Student: The target is a putative bacteriocin transport accessory protein from Streptococcus, possibly just one domain of it: MSSFEESVAQFKEVTAKELSEKLANKEDLVAFIGRPTCPYCQRFVPKLANVIKEESIAVYYLNSGNLEDQSQIMALRNKYDVPTVPGLLVSKAGETKVVCDSSVTEPFISSFIKG

The starting nanobody, numbered sequentially along the chain, is: QVQLVESGGGLVQAGGSLRLSCAASGSVSSFAYVGWYRQAPGKQREVVATSAMDEPPYYADSVKGRFTISRDNDKNTVDLQMNNLKPEDTADYYCRALPPGSHSTRDSYWGQGTQVTVSS

Modelled complex:
Amino acid sequence: MSSFEESVAQFKEVTAKELSEKLANKEDLVAFIGRPTCPYCQRFVPKLANVIKEESIAVYYLNSGNLEDQSQIMALRNKYDVPTVPGLLVSKAGETKVVCDSSVTEPFISSFIKG
Amino acid sequence: QVQLVESGGGLVQAGGSLRLSCAASGSVSSFAYVGWYRQAPGKQREVVATSAMDEPPYYADSVKGRFTISRDNDKNTVDLQMNNLKPEDTADYYCRALPPGSHSTRDSYWGQGTQVTVSS
Repeated sequence: MSSFEESVAQFKEVTAKELSEKLANKEDLVAFIGRPTCPYCQRFVPKLANVIKEESIAVYYLNSGNLEDQSQIMALRNKYDVPTVPGLLVSKAGETKVVCDSSVTEPFISSFIKG
Repeated sequence: QVQLVESGGGLVQAGGSLRLSCAASGSVSSFAYVGWYRQAPGKQREVVATSAMDEPPYYADSVKGRFTISRDNDKNTVDLQMNNLKPEDTADYYCRALPPGSHSTRDSYWGQGTQVTVSS
């Protein structure tokens, strides 16, 4: 199993419809948006997995490579301004924020999720 | 830093075509994301078409089948071919780019815009 596959195995995979409904309901959540074939996602996701494991944080996974869900995935990404992958989306108290940057550090990821 | 300059806007009759170009100071083939947006008077800016690396292009429902986004490596531009134009396509059109790697989405590069007017 690749490092990417081991990392996302710790997340809960969702469809774009499921994630959109959760965001519309203003649920507190953390979501990773990415795909296994993206080198930047492969660099990013092990760092996220380390942070959530140490801090017992639940994370949803939206697979941007899912062709059957592509239209809804792209609609969601454009609504929440996720132009590139990897995307890290945090919804807290009805507010959403996103960072699309594979080079962020684990302390940055932890602070981004908690702040 | 990357500079983006849009061109190709103008006045066109309904049913006509225009080709917008976004000239970049950096290599367009290296951009992780390029997109065309538009803003009509009194309305919010909306996405029209996007091109991200290793992903199929995205088109807003209102332009699907009529508009095509492409990258022209020879001219170093991001182009938007607009066919079968309608009066509701009248707007200022903006190019957006995100280079690969360590940039935040807040660090997007935007052009100044080019105006398209579609008369009936």

Tutor: Every structure and binding change here comes from a computational prediction, with nothing measured.

Student: Should a binder carrying Y33E and S102M bind worse than the starting design?

Tutor: Yes, far worse in the prediction. The binder's Y33, in CDR1, rests on target loop residues P83 and T84, while its S102, in CDR3, only grazes target D101 and S103. The variant has no reliable pose. Replacing a packing ring with a charge may be costly, but either mutation could be responsible.

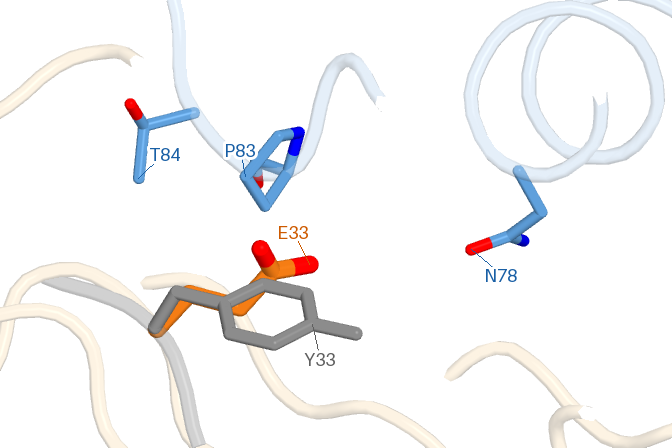
Y33E is laid onto the earlier pose near target N78, P83 and T84, with the old side chain gray, the new one orange and the target blue. Dashes in these pictures mark polar contacts in a single prediction; some don't hold up in repeat predictions, and the text doesn't count them.

Student: What does T50I do to binding?

Tutor: It sharply weakens predicted binding. The binder's T50, in CDR2, lightly brushes target helix residues M74 and N78. Isoleucine is larger and lacks the hydroxyl, but with no dependable pose, the cause is unclear.

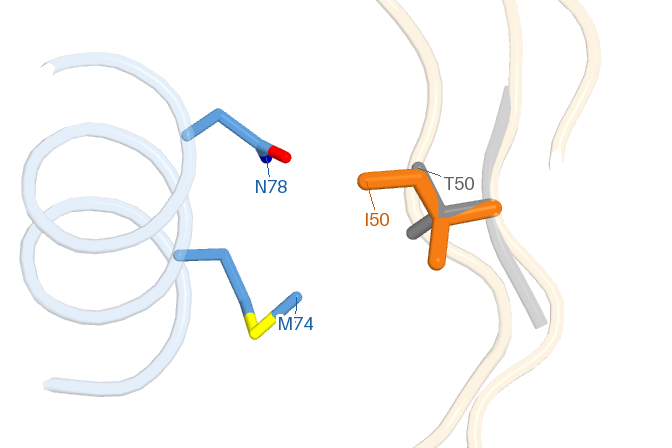
T50I is overlaid on the earlier pose beside target M74 and N78.

Student: Is binding better after E55S, or not?

Tutor: No, it is predicted to be much worse. The binder's E55, in CDR2, forms salt bridges with target R35 and R77. Serine is short and neutral, and the model no longer places the binder with confidence, suggesting that this charge pairing is an anchor.

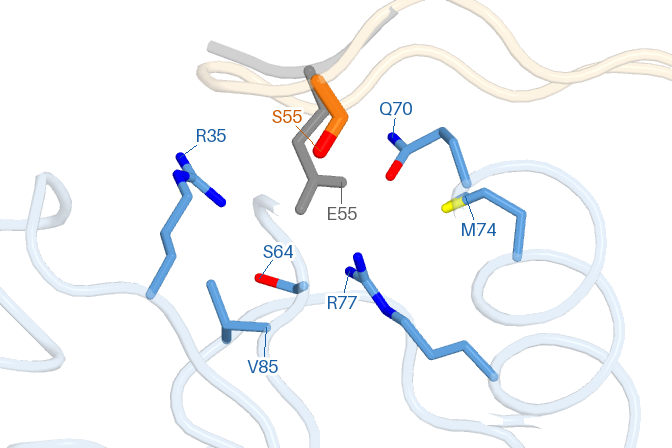
E55S is overlaid on the earlier pose near target R35, M74 and R77.

Student: Does the variant with Y33I and P56M bind more tightly?

Tutor: No, far less tightly, by the prediction. It replaces the binder's ring on target P83 and T84, and a CDR2 proline that skims target Q70. No trustworthy pose emerges. Lost packing or a loosened loop could be responsible.

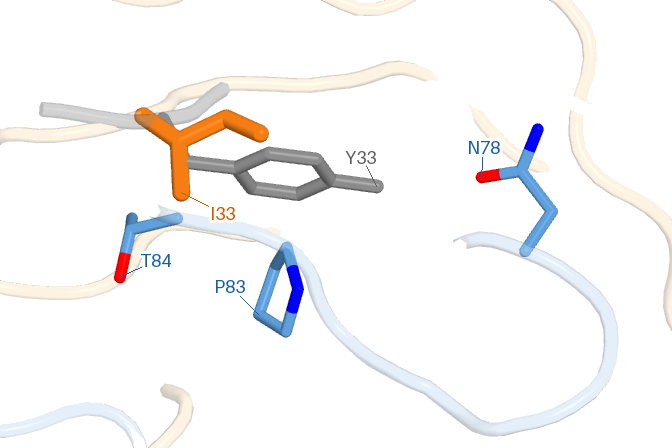
Y33I is shown with target N78, P83 and T84.

Student: I only have budget for improvements. Does T50R with S102R qualify?

Tutor: It doesn't; predicted binding goes down. Two small binder residues with marginal contacts become long and positive, and the pose is uncertain. Position 50 lies near target R77, so repulsion is conceivable, but this step cannot separate the mutations.

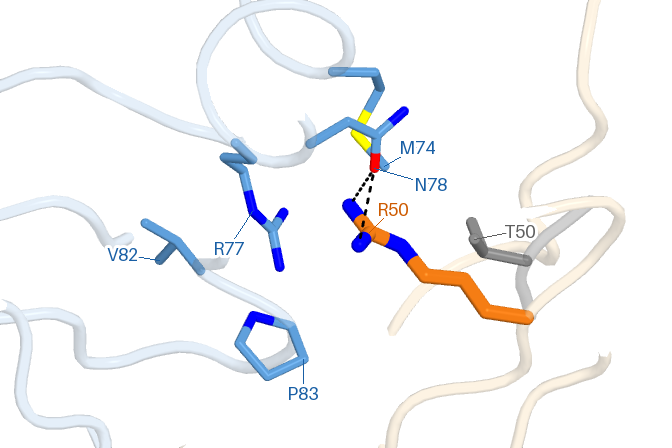
T50R is shown with target M74, R77, N78 and P83.

Student: Should T105P bind worse than the current lead, still the starting design?

Tutor: No, it should bind better, and it becomes the lead. The binder's T105, in CDR3, lies against target P83 and C100. Proline keeps both and adds D81, although the binder's Y33 loses contact with target T84. The compact ring probably fits this loop surface while steadying CDR3.

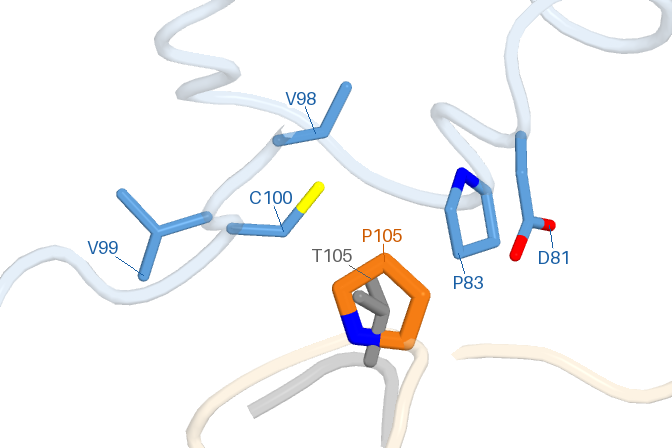
T105P is shown with target D81, P83, V98 and C100.

Student: What does A32K do to binding?

Tutor: It greatly strengthens predicted binding and is carried forward. The binder's A32, in CDR1, hardly reaches target T84, whereas lysine extends to hydrogen bond with the backbone of target C100. The interface also shifts. Binder Y33 regains target T84, binder Y58 hydrogen bonds to target N78, and binder P105 trades target C100 for V98. Binder E55 loses its salt bridge to target R35. I infer that lysine's reach helps seat the binder.

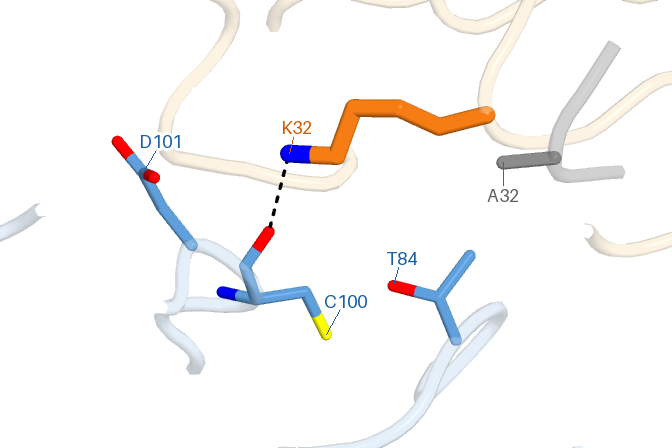
A32K is shown with target T84, C100 and D101.

Student: Is binding better after S102H, or not?

Tutor: No, it is predicted to be worse. Serine and histidine alike only graze target C100 and D101. The neighboring binder H103 even gains packing against target V104 and F108, so the contacts don't explain the decline.

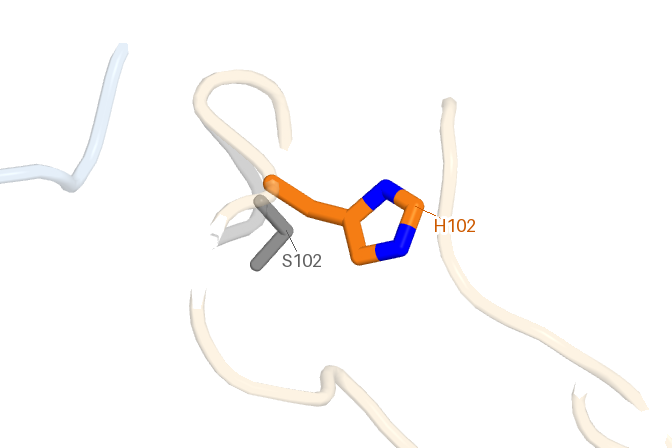
S102H is shown, with no target residue close enough to draw.

Student: Does D54E bind more tightly than the current lead?

Tutor: No, it is expected to bind about as tightly, so the lead stays. This CDR2 residue hydrogen bonds to target R35 through its backbone, which the mutation preserves. The longer glutamate also meets target Y40, without evident benefit.

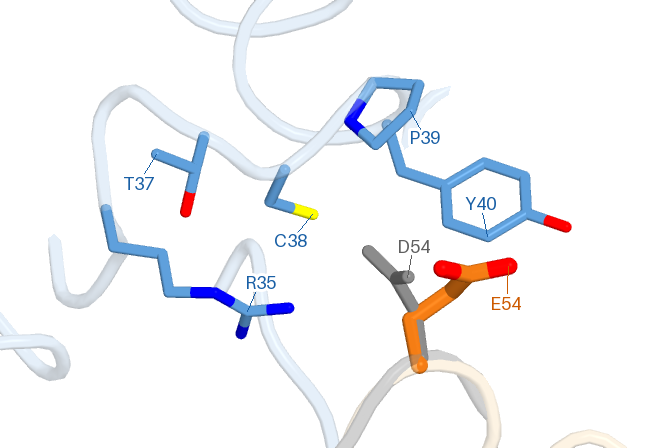
D54E is shown with target R35, P39 and Y40.

Student: Does E55D qualify as an improvement?

Tutor: It doesn't; computed binding falls. In the lead, binder E55 pairs with target R77. Aspartate pairs with both R35 and R77, yet fares worse. Charge alone seems insufficient; glutamate's extra carbon may allow a better geometry.

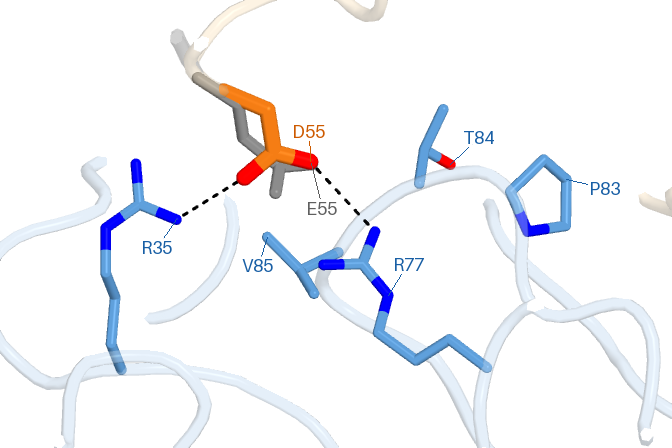
E55D is shown with target R35, R77 and V85.

Student: In deciding what to keep, should I expect S102D to bind worse than the lead?

Tutor: Yes, the prediction is worse. Aspartate makes the same faint contacts with target C100 and D101, and binder H103 again gains target V104 and F108. Since histidine also loses, serine may simply suit the loop's shape, though the contacts don't establish that.

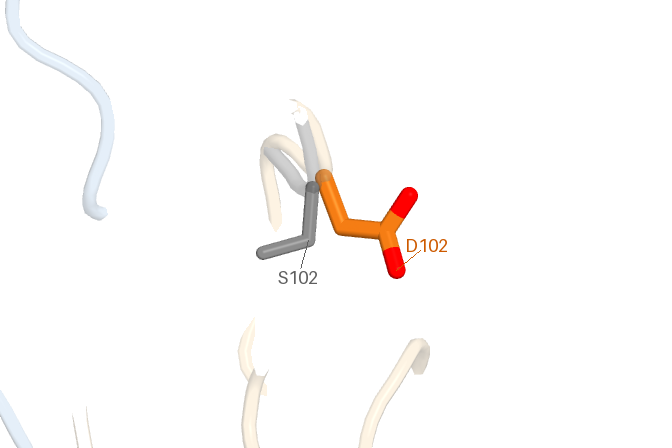
S102D is shown, with no target residue near enough to appear.

Student: What does Y58W do to binding?

Tutor: Nothing notable; predicted binding holds steady, and the lead is unchanged. The binder's Y58, in CDR2, leans on target M74 and hydrogen bonds to N78. Tryptophan keeps only the M74 packing, so that hydrogen bond appears dispensable.

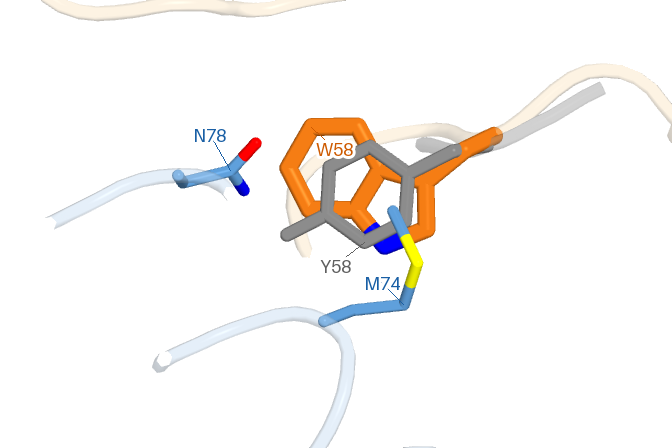
Y58W is shown with target M74 and N78.

Student: Is binding better after Y33S, or not?

Tutor: No, the model makes it worse. The binder's tyrosine covers target P83 and T84, while serine scarcely reaches them. This single mutation suggests that the patch needs a substantial side chain against it.

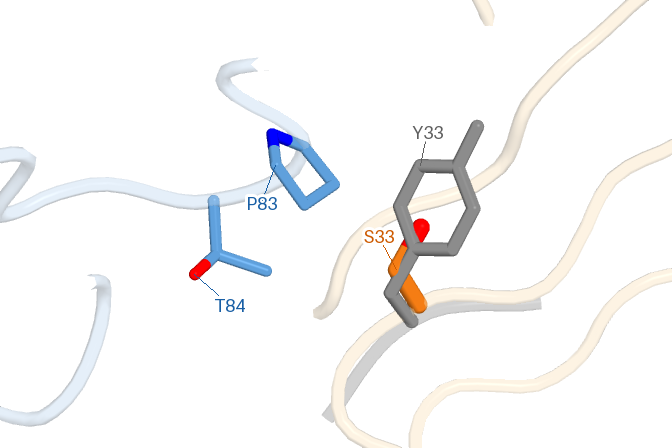
Y33S is shown with target P83 and T84.

Student: Does the variant with D54Q and Y58H bind more tightly than the lead?

Tutor: No, about as tightly in the prediction, so neither is kept. Binder Q54 retains the backbone bond to target R35 and adds Y40. Binder H58 stays on target M74 but loses the N78 bond. Unless the effects cancel, position 54 needs no charge and position 58 accepts a smaller ring.

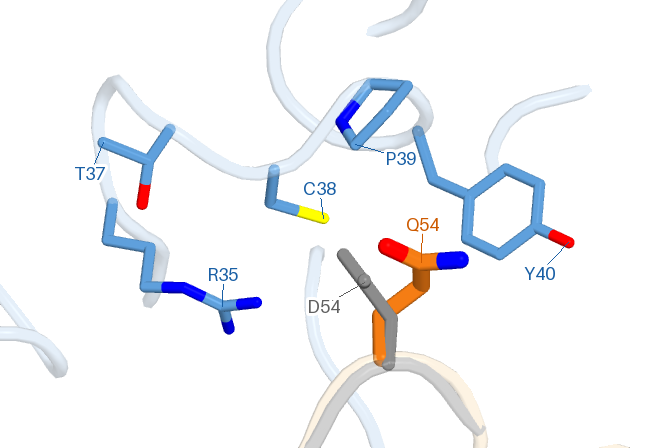
D54Q is shown with target R35, P39 and Y40.

Student: Would Y33T with Y58N earn a place in my budget?

Tutor: It wouldn't; predicted binding drops steeply. Binder T33 keeps target P83 but loses T84, and binder N58 keeps target M74 but loses the N78 bond. New contacts, including a salt bridge from binder K32 to target D101, don't compensate. Removing two rings probably thins the packing, though their shares are unknown.

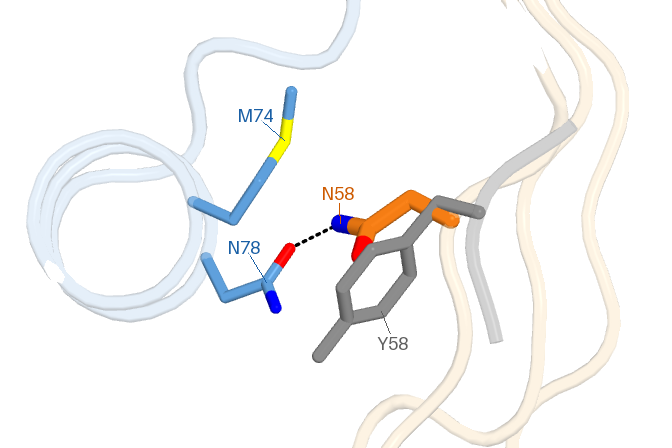
Y58N is shown with target M74 and N78.

Student: Should Y33M bind worse than the current lead?

Tutor: No, it should bind about the same, and tyrosine stays. Methionine holds target P83 but not T84, while binder P105 regains target C100. A long, flexible, nonpolar chain can apparently substitute for the ring here.

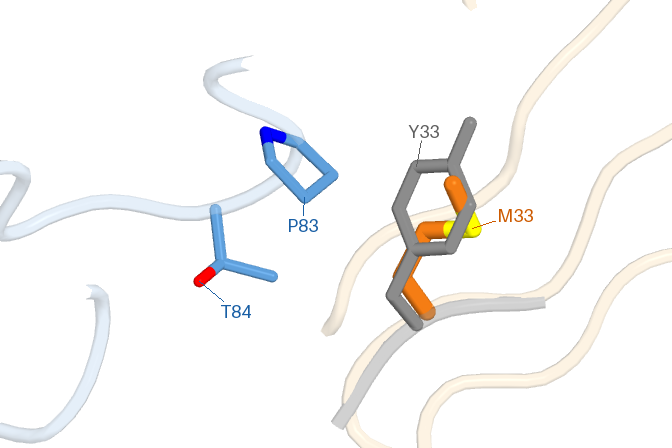
Y33M is shown with target P83 and T84.

Student: What does A52H do to binding?

Tutor: It severely weakens predicted binding. The binder's A52, in CDR2, just brushes target P83 and T84. Histidine adds a hydrogen bond to the P83 backbone, while binder Y58 loses its bond to target N78. That bond seemed dispensable earlier, so I suspect the larger ring crowds the interface.

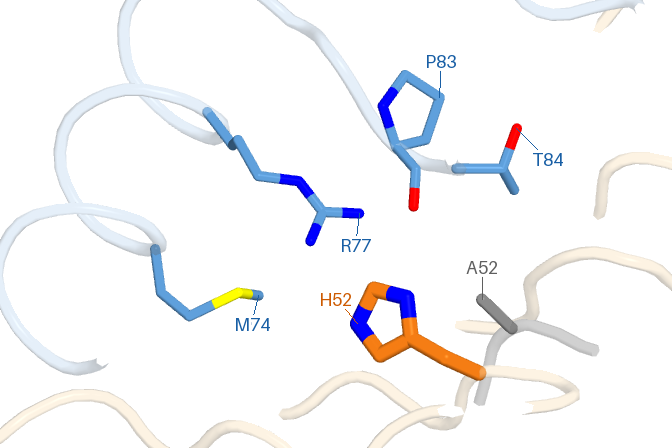
A52H is shown with target M74, R77, P83 and T84.

Student: Is binding better after P105E, or not?

Tutor: No, it is computed to be far worse. The binder's proline nestles against target D81, P83 and V98. Glutamate keeps only D81, bringing two negative charges together, and binder Y58 loses its bond to target N78. Repulsion and lost packing are the likely causes.

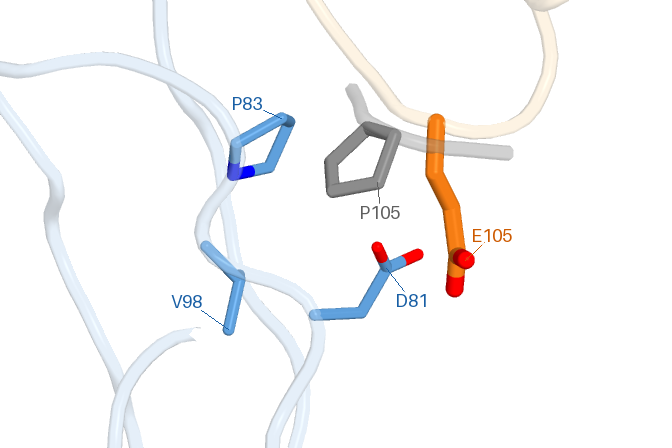
P105E is shown with target D81, P83 and V98.

Student: Does the variant with P100F and H103I bind more tightly than the lead?

Tutor: Yes, it is predicted to bind more tightly, and both CDR3 mutations are kept. Binder P100 has no stable contact, and phenylalanine only skims target Y40. At binder position 103, isoleucine gives up histidine's hydrogen bond to target D101, keeps the backbone bond with C100, and packs against V99, D101, V104 and F108. Binder K32 also gains target T84, and binder P105 gains target C100. Covering that largely hydrophobic patch plausibly helps, but neither mutation is tested alone.

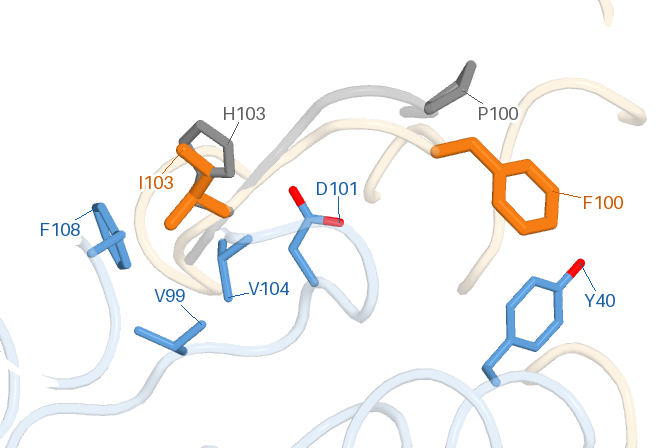
H103I and P100F are shown with target Y40, V99, D101, V104 and F108.

Student: Which design is best overall?

Tutor: The one carrying A32K, P100F, H103I and T105P, which has a confidently modelled interface and far better predicted binding than the start: QVQLVESGGGLVQAGGSLRLSCAASGSVSSFKYVGWYRQAPGKQREVVATSAMDEPPYYADSVKGRFTISRDNDKNTVDLQMNNLKPEDTADYYCRALPFGSISPRDSYWGQGTQVTVSS

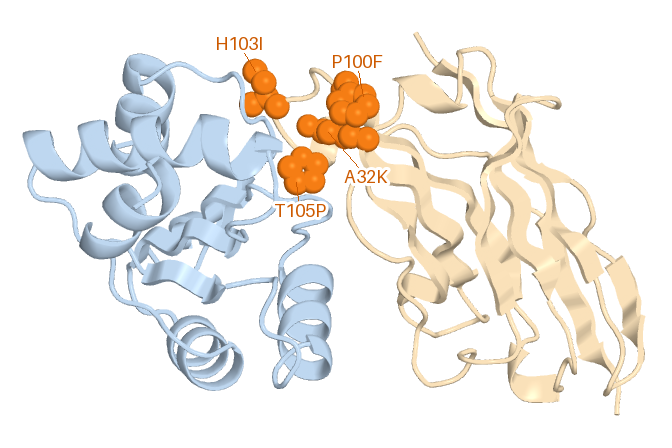
The final complex shows the target in pale blue, the binder in pale orange and the side chains changed from the start as orange spheres.

Student: What does this target want from a binder?

Tutor: The predictions favor lysine at binder position 32 to reach the target's C100 backbone, tyrosine or methionine at 33 to cover target P83, and proline at 105 against target D81, P83 and V98. They favor glutamate at 55 for target R77, and accept several rings at 58 on target M74. Isoleucine at 103 appears to suit target V99, V104 and F108, with the caveat that it arrives alongside F100. Binder R96, paired with target D81, and framework V47, on target N78, persist but are untested.

Binder position 54 is tolerant, probably because it bonds through its backbone. The predictions argue for keeping the small T50, A52 and S102, and for avoiding a short side chain at 33 or 55 and a negative charge at 105, beside target D81.